# Designing a minibinder for a dihydroorotate dehydrogenase subunit

The target is the electron transfer subunit of the putative dihydroorotate dehydrogenase B (NAD(+)) from Thermotoga maritima.

Target sequence: MERLLLTKKKTIRVNEDTWIVLFEERIDFSPGQFVMLETPKLVRKPFVLGYWEDHTAISVQVKGKGTKWIVEEAEKIKGHGPLGNGFEKPGKGLLIISPTCLTMAEAFRKKMNVDVLVGSRTPFQIPLDHETAVGDEEFLSKLSSTGEYDWYLVSGSRGMEKVCWEHLKGKEVYFSLEEYMGCGIGACKSCAVFTKEGVKHVCTDGPIFRGDELCWS

Starting binder sequence: NEEQREITKEVFDYVMEISEKMAKEYPYKAVVKVSIERLKDEANRLIEEYGFDRKLVEELLKEYIEELKKKYLN

The two are predicted to dock like this:
């Protein structure tokens, strides 16, 4: 885990509320790892590391002041990382993701044989070379009609993850739990996820967990 | 000072926001335990890395821990 200072190179609007942010600096990371970025008032927030246009990049959903600042105002951003374990699996995988994971998907495609299904609540404003779905009906239809894969990775809102779990339980399915990350410092004892084996920590044990070890309610 | 108090509140409020999301899925007792650990980690970062006034930060930490317990443990 290292201290970082990232220089924002470019932003690209993906849909109504999500942007890809490219950085000038290159970070060595494994697919699935994330970074903590410092926003105004010193709040640090997690973002999955990835690539876009051959640059280290993140995908940011603008939810409030901090994420808005990252997209609209920031020139240099302090942070720390990479954090979490990398992910690598043989065979053919399917990534089922929200737009906040588009850059992560590019990191996966560089190292593994994967197809990608991207679900969004609003229309995409850029062309994508992945299978896409807009709205719940189209997403469920495309999810139901996918072929067989050796493994699956789901990363998105809790609602998307629950729907995918209902559809994919019984298969080799993994979930990236970035939405529950709360660690600000890299001593990640406070970034917890509940599993059937007990409490685990996102920075040391995750952020990607097998679906059948998670507690679904 | 007032700036340090405001920033400390912003940092701690973010922890409370995450706690609320966790409480939708996980037992309240566990959420409180993890959230207290996170609040303490954040307090230490503000004091040790940014030199915030320890008395000010620890006073707010105590207030937020009590609020967390009231909200989820009664």
């Amino acid at each position: 885990m290292e201290r970082l200072l990232l220089t924002k190179k470019k932003t690209i609007r993906v849909n109504e509320d999500t942007w890809i942010v490219l950085f000038e600096e290159r970070i060595d990371f494994s697919p699935g790892q994330f970074v903590m970025l410092e926003t105004p008032k010193l709040v640090r927030k997690p973002f999955v590391l990835g690539y876009w246009e051959d640059h280290t990049a993140i995908s940011v959903q603008v939810k409030g002041k901090g994420t808005k600042w990252i997209v609209e105002e920031a020139e240099k951003i302090k942070g720390h990382g990479p954090l979490g374990n990398g992910f690598e699996k043989p065979g053919k995988g399917l990534l089922i993701i929200s737009p906040t994971c588009l850059t992560m998907a590019e990191a996966f495609r560089k190292k593994m044989n994967v197809d990608v299904l991207v679900g969004s609540r609003t229309p995409f404003q850029i062309p994508l070379d992945h299978e896409t779905a807009v709205g719940d009906e189209e997403f469920l239809s495309k999810l139901s009609s996918t072929g067989e894969y050796d493994w699956y990775l789901v990363s998105g809102s809790r609602g998307m993850e629950k729907v995918c779990w209902e559809h994919l339980k019984g298969k080799e399915v993994y979930f990236s739990l970035e939405e529950y990350m709360g660690c600000g410092i890299g001593a990640c004892k406070s970034c917890a996820v509940f599993t059937k084996e007990g409490v685990k920590h996102v920075c040391t044990d995750g952020p990607i967990f097998r679906g059948d070890e998670l507690c679904w309610s | 000072n007032e700036e340090q108090r405001e920033i400390t509140k912003e940092v701690f409020d973010y922890v409370m926001e995450i706690s609320e999301k966790m409480a939708k899925e996980y037992p309240y007792k566990a959420v409180v335990k993890v959230s207290i650990e996170r609040l303490k980690d954040e307090a230490n970062r503000l004091i040790e890395e940014y030199g915030f006034d320890r008395k000010l930060v620890e006073e707010l930490l105590k207030e937020y821990i009590e609020e967390l317990k009231k909200k989820y443990l009664n």

All structures and effects on binding described here are computed, so read them as plausible estimates rather than measurements.

## 1. What does Glu10Tyr do to binding?

This substitution is predicted to weaken binding. Glu10, in the binder's first helix, lies against target Lys41, whereas the tyrosine candidate cannot be placed reliably on the target. A bulky, neutral ring may suit that lysine less well than a flexible acid does. The starting sequence remains the working design.

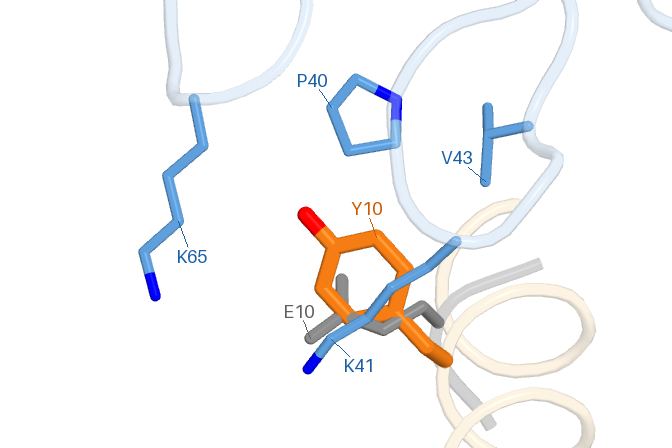
Glu10Tyr near target Lys41, Val43 and Lys65, with the old side chain gray, the new one orange and target residues blue. Only one of the repeated predictions is pictured each time, with dashes for its possible hydrogen bonds; the text goes by what most predictions agree on, which may be fewer bonds.

## 2. How does Ile7Gln/Tyr26Met/Glu37Asn/Arg45Trp fare?

Predicted binding is about the same, so the set is not kept. Binder Arg45 forms a salt bridge with target Glu38 and a hydrogen bond to the Leu42 backbone; tryptophan instead rests against target Arg44 and His80. Binder Met26 retains contact with target Phe194, while Gln7 and Asn37 only graze their partners. The binder shifts, and gains may offset losses.

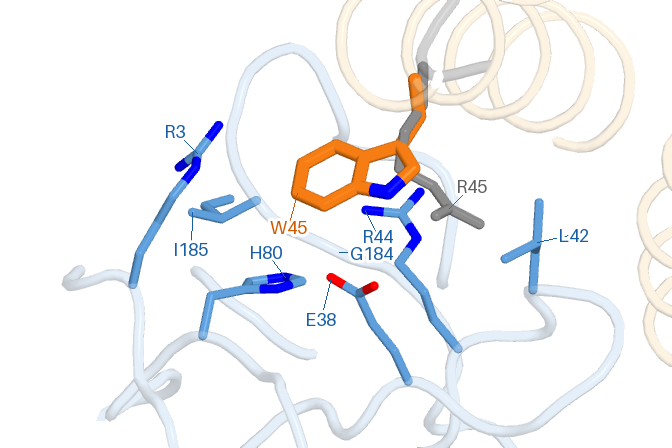
Arg45Trp among target Glu38, Leu42, Arg44 and His80.

## 3. What happens with Glu10Met?

The candidate is expected to bind about as well, and Glu10 stays. Methionine still lies against target Lys41, although the binder moves and its Glu6 loses a salt bridge to that lysine. Charge at position 10 thus seems dispensable, which suggests that tyrosine's difficulty is its shape.

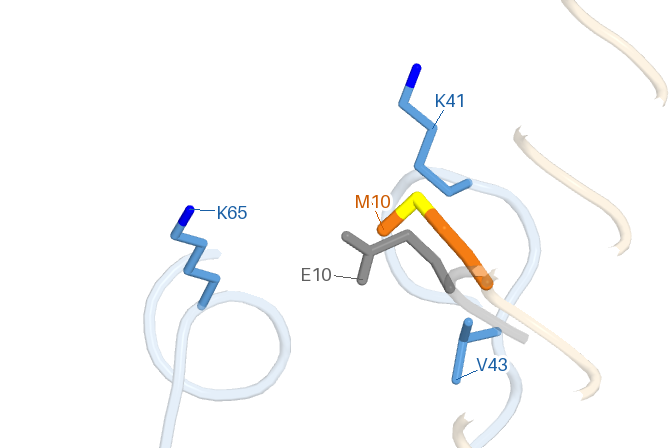
Glu10Met beside target Lys41, Val43 and Lys65.

## 4. Does Glu37Ser make a difference?

No real change in binding is predicted, and it is not adopted. In the binder's second helix, Glu37 touches target Ser190, while the shorter serine touches Lys189. Binder Glu25 gains a hydrogen bond to target Tyr180 but loses its salt bridge with Lys162.

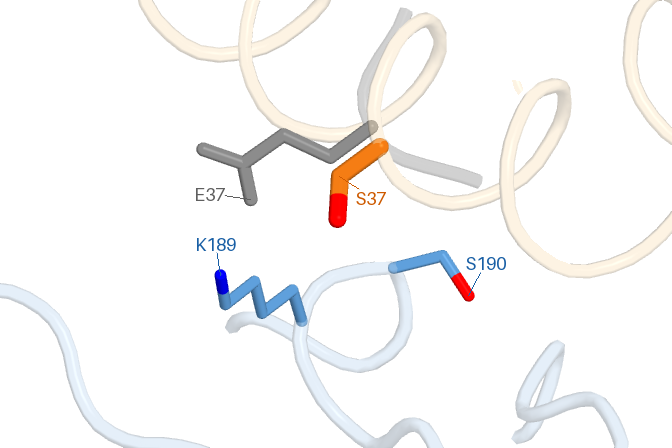
Glu37Ser beside target Lys189 and Ser190.

## 5. What comes of Glu6Gln/Val11Met/Tyr14Gln/Val34Gln?

This is expected to be a much weaker binder and is set aside. In the working design, Glu6 pairs with target Lys41, Val11 and Tyr14 cover the target strand around Val43, and Val34 meets target Ala192. The candidate has no dependable bound arrangement. Disturbed hydrophobic packing is a plausible cause, but no single substitution can be blamed.

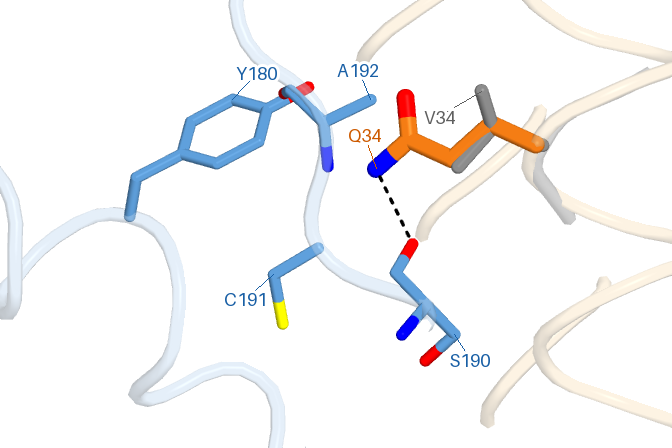
Val34Gln near target Tyr180, Ser190 and Ala192.

## 6. How does Tyr14Trp compare?

Predicted binding holds level, so Tyr14 stays. Either ring sits against target Val43 and Lys45, suggesting that both supply a suitable aromatic surface. Added contacts from binder Ile18 and Met22 bring no evident advantage.

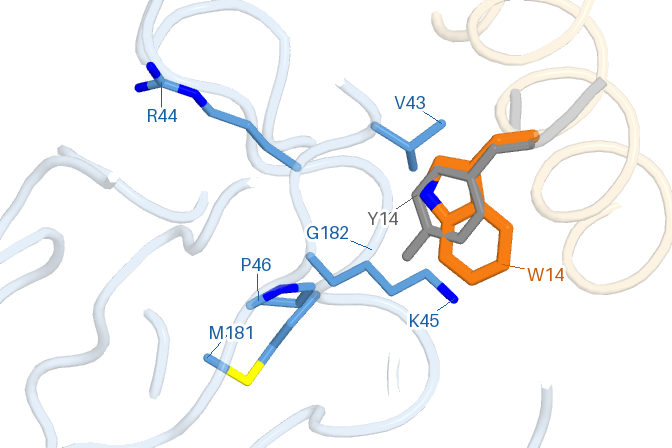
Tyr14Trp beside target Val43, Lys45 and Pro46.

## 7. What does Glu37Asn do on its own?

It leaves predicted binding essentially unchanged and is not kept. Where glutamate leans on target Ser190, asparagine only brushes Lys189 and Ser190. Close contact from this binder position appears to matter little.

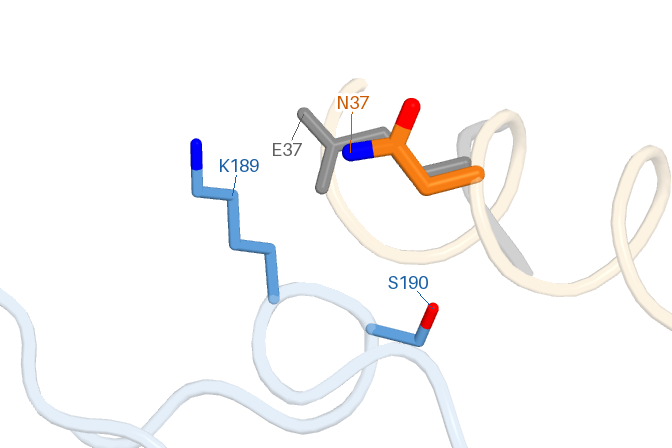
Glu37Asn beside target Lys189 and Ser190.

## 8. What is the effect of Ile18Leu?

Similar binding is expected, and Ile18 stays. This first-helix isoleucine has no consistent partner, while leucine, which branches farther from the backbone, reaches target Gly182 and Cys183. Salt bridges to target Lys41 and Lys162 disappear elsewhere, perhaps cancelling the gain.

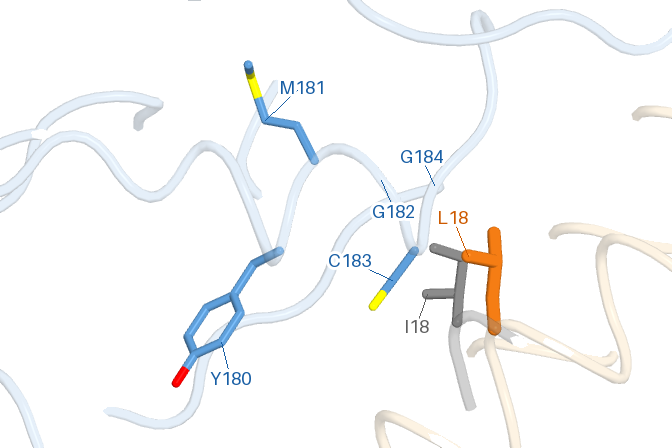
Ile18Leu near target Tyr180, Gly182 and Cys183.

## 9. How does binding respond to Met22Ile?

The prediction hardly moves, so the working design stands. Met22, in the binder's first helix, skims target Tyr180, Ala192 and Phe194; isoleucine settles against Tyr180. Binder Lys21 also pairs with target Glu179, but these additions apparently count for little.

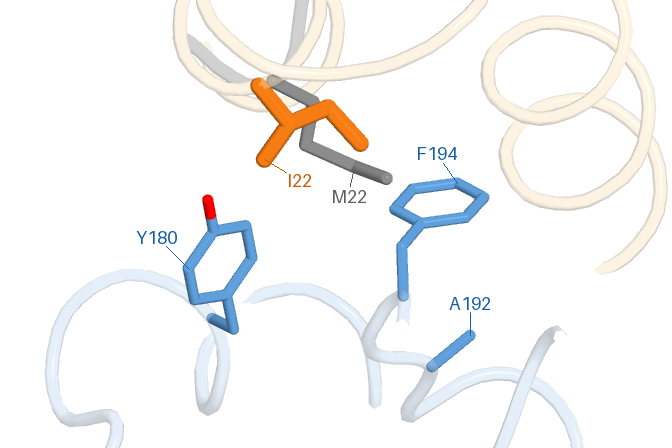
Met22Ile among target Tyr180, Ala192 and Phe194.

## 10. What does Glu37His change?

Binding is predicted to stay much the same, and Glu37 remains. Histidine extends the contact from target Ser190 to Cys188 and Lys189, hydrogen bonding to the latter's backbone, while some polar contacts vanish elsewhere. With serine and asparagine also tolerated, this position seems undemanding.

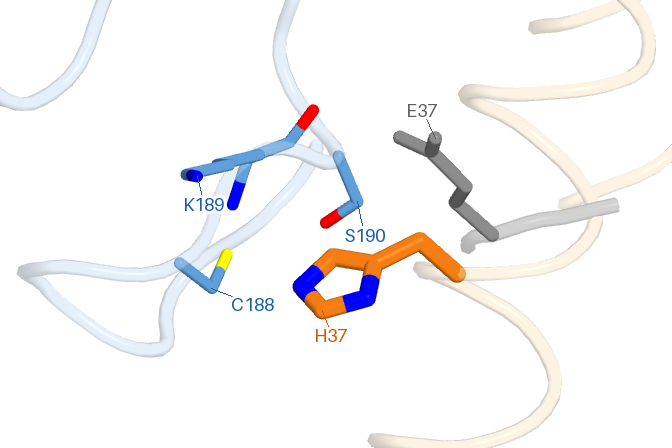
Glu37His beside target Cys188, Lys189 and Ser190.

## 11. What happens with Tyr26Glu?

The candidate is expected to be a comparable binder and is not adopted. Tyr26, in the binder loop after the first helix, lies against target Tyr180 and Phe194. Glutamate keeps only the Phe194 contact, so an aromatic ring appears optional here.

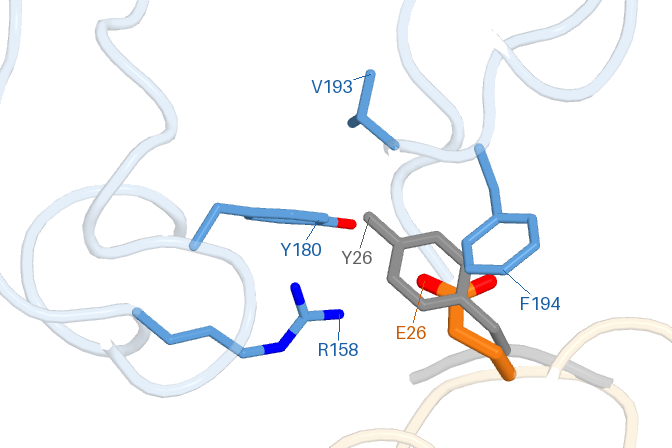
Tyr26Glu near target Arg158, Tyr180 and Phe194.

## 12. How does Ile7Asn/Tyr14Pro/Val31Lys/Glu42Leu fare?

The set is predicted to weaken binding greatly and is dropped. Binder Ile7 and Tyr14 normally line the target stretch from Lys41 to Lys45, while binder Val31 and Glu42 make only glancing contact. No convincing complex emerges afterward. Proline tends to break helices and asparagine removes hydrophobic surface, so either could contribute, though neither is tested alone.

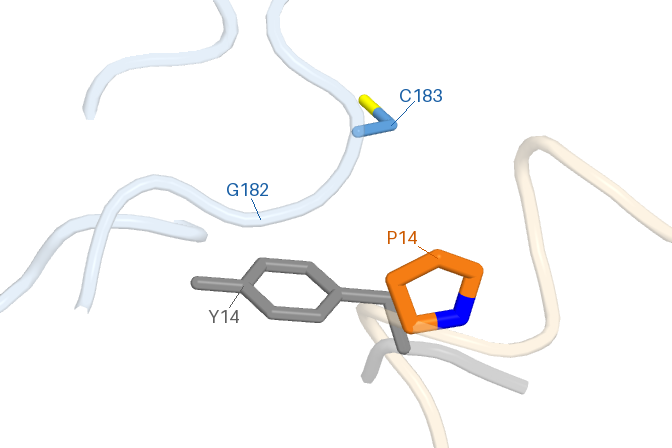
Tyr14Pro near target Gly182 and Cys183, with the old binder overlaid on the new pose.

## 13. What does Leu46Tyr do to binding?

A much weaker binder is expected, so Leu46 stays. This second-helix leucine joins binder Ile7, Val11, Tyr50 and Phe52 around target Leu42. With tyrosine, the binder's placement becomes uncertain. The cluster probably has little room for a larger ring with a polar tip.

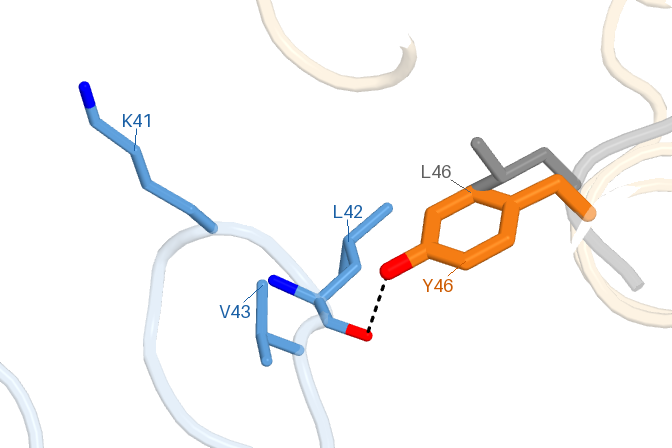
Leu46Tyr beside target Lys41, Leu42 and Val43.

## 14. What comes of Val11Met/Glu37Asn/Arg45Trp/Glu49Asp?

Predicted binding weakens sharply, and none of these is kept. Beforehand, binder Val11 meets target Leu42 and Val43, Arg45 pairs with target Glu38, and Glu49 is peripheral; the new contacts cannot be read with confidence. Glu37Asn and Arg45Trp are tolerated in candidate 2, whereas Val11Met also appears in candidate 5. Crowding by methionine is therefore a reasonable but unproven explanation.

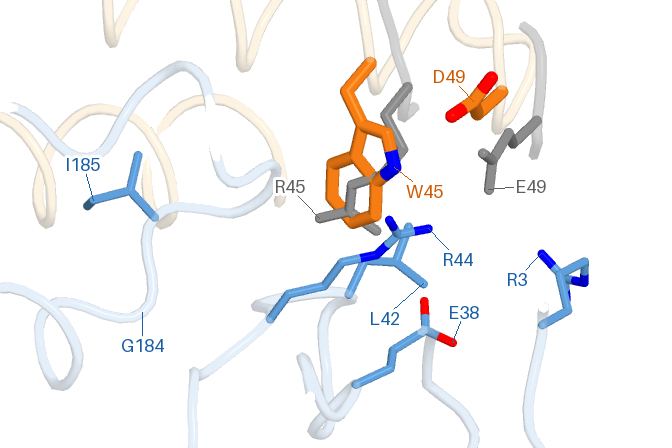
Arg45Trp/Glu49Asp near target Arg3, Glu38, Leu42 and Arg44.

## 15. How does Thr8Ile/Met22Gln/Ala30Gln/Tyr50Lys compare?

It is predicted to strengthen binding and becomes the working design. Binder Lys50 replaces tyrosine's hydrogen bond to target Glu38 with a salt bridge, while still resting on Leu42. Binder Gln22 turns methionine's loose contact into packing against target Tyr180 and a hydrogen bond to the Ala192 backbone.

Binder Gln30 meets target Phe194 as alanine did, and position 8 still has no regular partner. The new polar interactions are plausible contributors, but the credit belongs to the whole set.

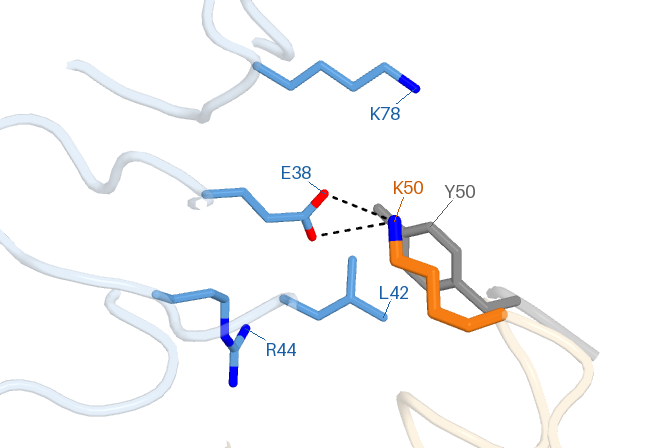
Tyr50Lys near target Glu38, Leu42 and Arg44.

## 16. What is the effect of Tyr28Lys?

The candidate is expected to be a stronger binder, and Lys28 is carried forward. Neither side chain, at the start of the binder's second helix, holds a lasting contact with the target. Binder Lys21 even loses the salt bridge to target Glu179 gained in candidate 15. The contacts do not explain this improvement.

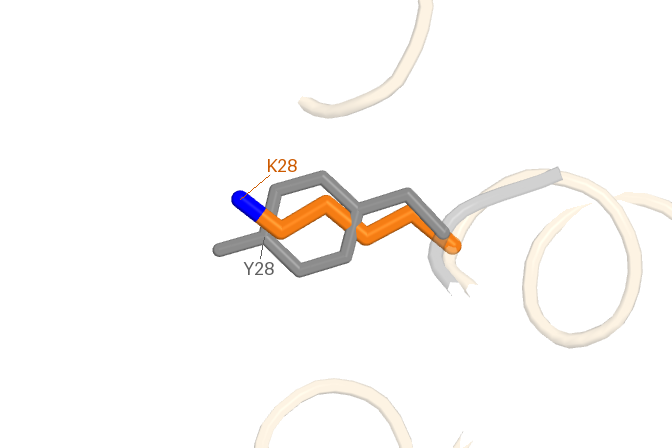
Tyr28Lys, with no target residue near enough to show.

## 17. What happens with Glu25Trp/Tyr26Phe/Gln30Leu/Glu42Trp?

Binding is predicted to become far weaker, so the working design is unchanged. Its Glu25 forms salt bridges with target Arg158 and Lys162, its Glu42 now pairs with target Arg44, and its Tyr26 and Gln30 touch target Phe194. The candidate finds no trustworthy fit. Putting bulky rings in place of acids that face positive charges may be responsible, although the effects are not separated.

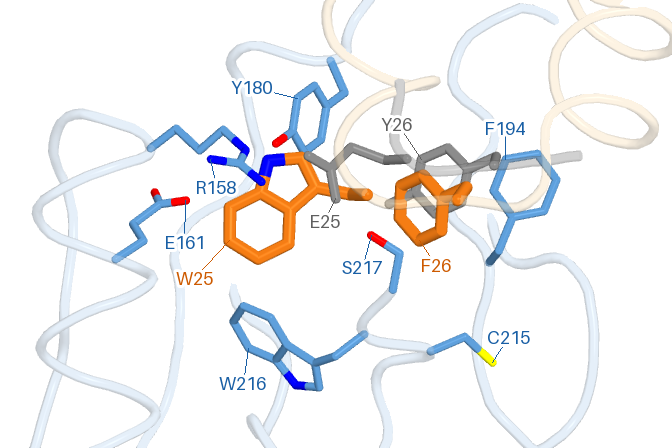
Glu25Trp/Tyr26Phe near target Arg158, Tyr180 and Phe194.

## 18. How does binding respond to Leu39Phe?

This substitution is predicted to strengthen binding slightly and joins the working design. Neither residue at this second-helix position consistently touches the target. Elsewhere, binder Gln22 gains a hydrogen bond to the target Ser190 backbone as binder Arg38 loses one, and binder Tyr26 reaches target Val193. The ring may act indirectly by adjusting the binder's own packing.

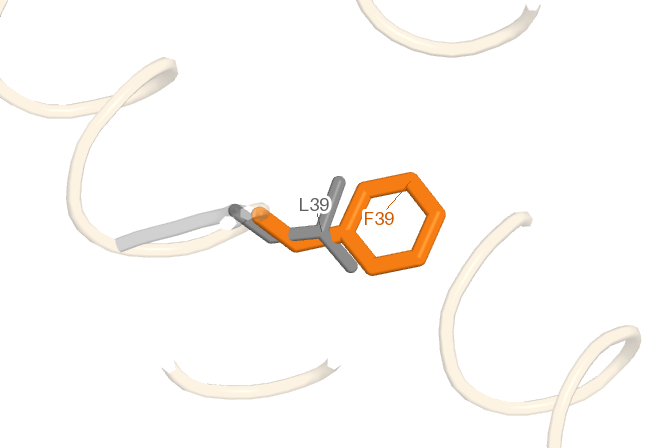
Leu39Phe, with no target residue near enough to show.

## 19. How does Ile7Met/Glu10Met/Gln22Ala/Glu25Trp fare?

This is expected to be a far weaker binder and is discarded. In the working design, Ile7 and Glu10 flank target Lys41, and Glu10 also pairs with target Lys65. Alanine cannot reproduce Gln22's side-chain hydrogen bonding, nor tryptophan Glu25's salt bridges, and the new complex is too uncertain to interpret. Glu25Trp is shared with candidate 17, which raises suspicion without isolating it.

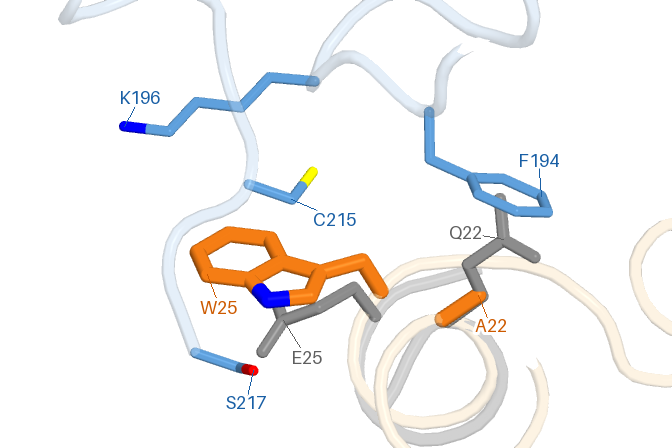
Gln22Ala/Glu25Trp near target Phe194, Lys196 and Ser217, with the old binder overlaid on the new pose.

## What does this target want from a binder?

The best design is candidate 18, carrying Thr8Ile/Met22Gln/Tyr28Lys/Ala30Gln/Leu39Phe/Tyr50Lys. It is predicted to bind far more strongly than the starting design, with moderate confidence in the modelled interface.

Final binder sequence: NEEQREIIKEVFDYVMEISEKQAKEYPKKQVVKVSIERFKDEANRLIEEKGFDRKLVEELLKEYIEELKKKYLN

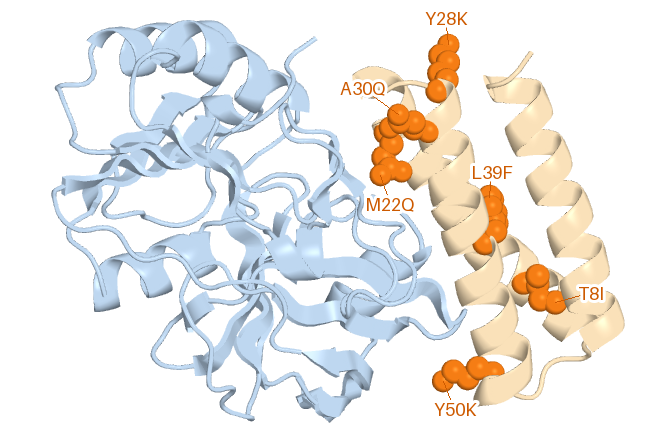
The final complex, with the target pale blue, the binder pale orange and the changed side chains as orange spheres.

The predictions favor a close hydrophobic fit around target Leu42 and Val43, supplied by binder Ile7, Val11, Leu46, Phe52 and an aromatic residue at position 14. Complementary charges accompany it: binder Arg45 and Lys50 face target Glu38, binder Asp41 and Glu42 face target Arg44, and binder Glu25 faces target Arg158 and Lys162.

From target Tyr180 to Phe194, the favored design combines packing by binder Ile18, Tyr26 and Gln30 with hydrogen bonds from binder Gln22 and Arg38 to the target backbone. Binder Lys28 and, slightly, Phe39 help without steady target contact. Positions 26 and 37 tolerate variety in the starting design.

The predictions argue most directly against tyrosine at binder positions 10 and 46. Methionine at 11, proline at 14 and tryptophan at 25 also look best avoided, although that evidence comes only from combined substitutions.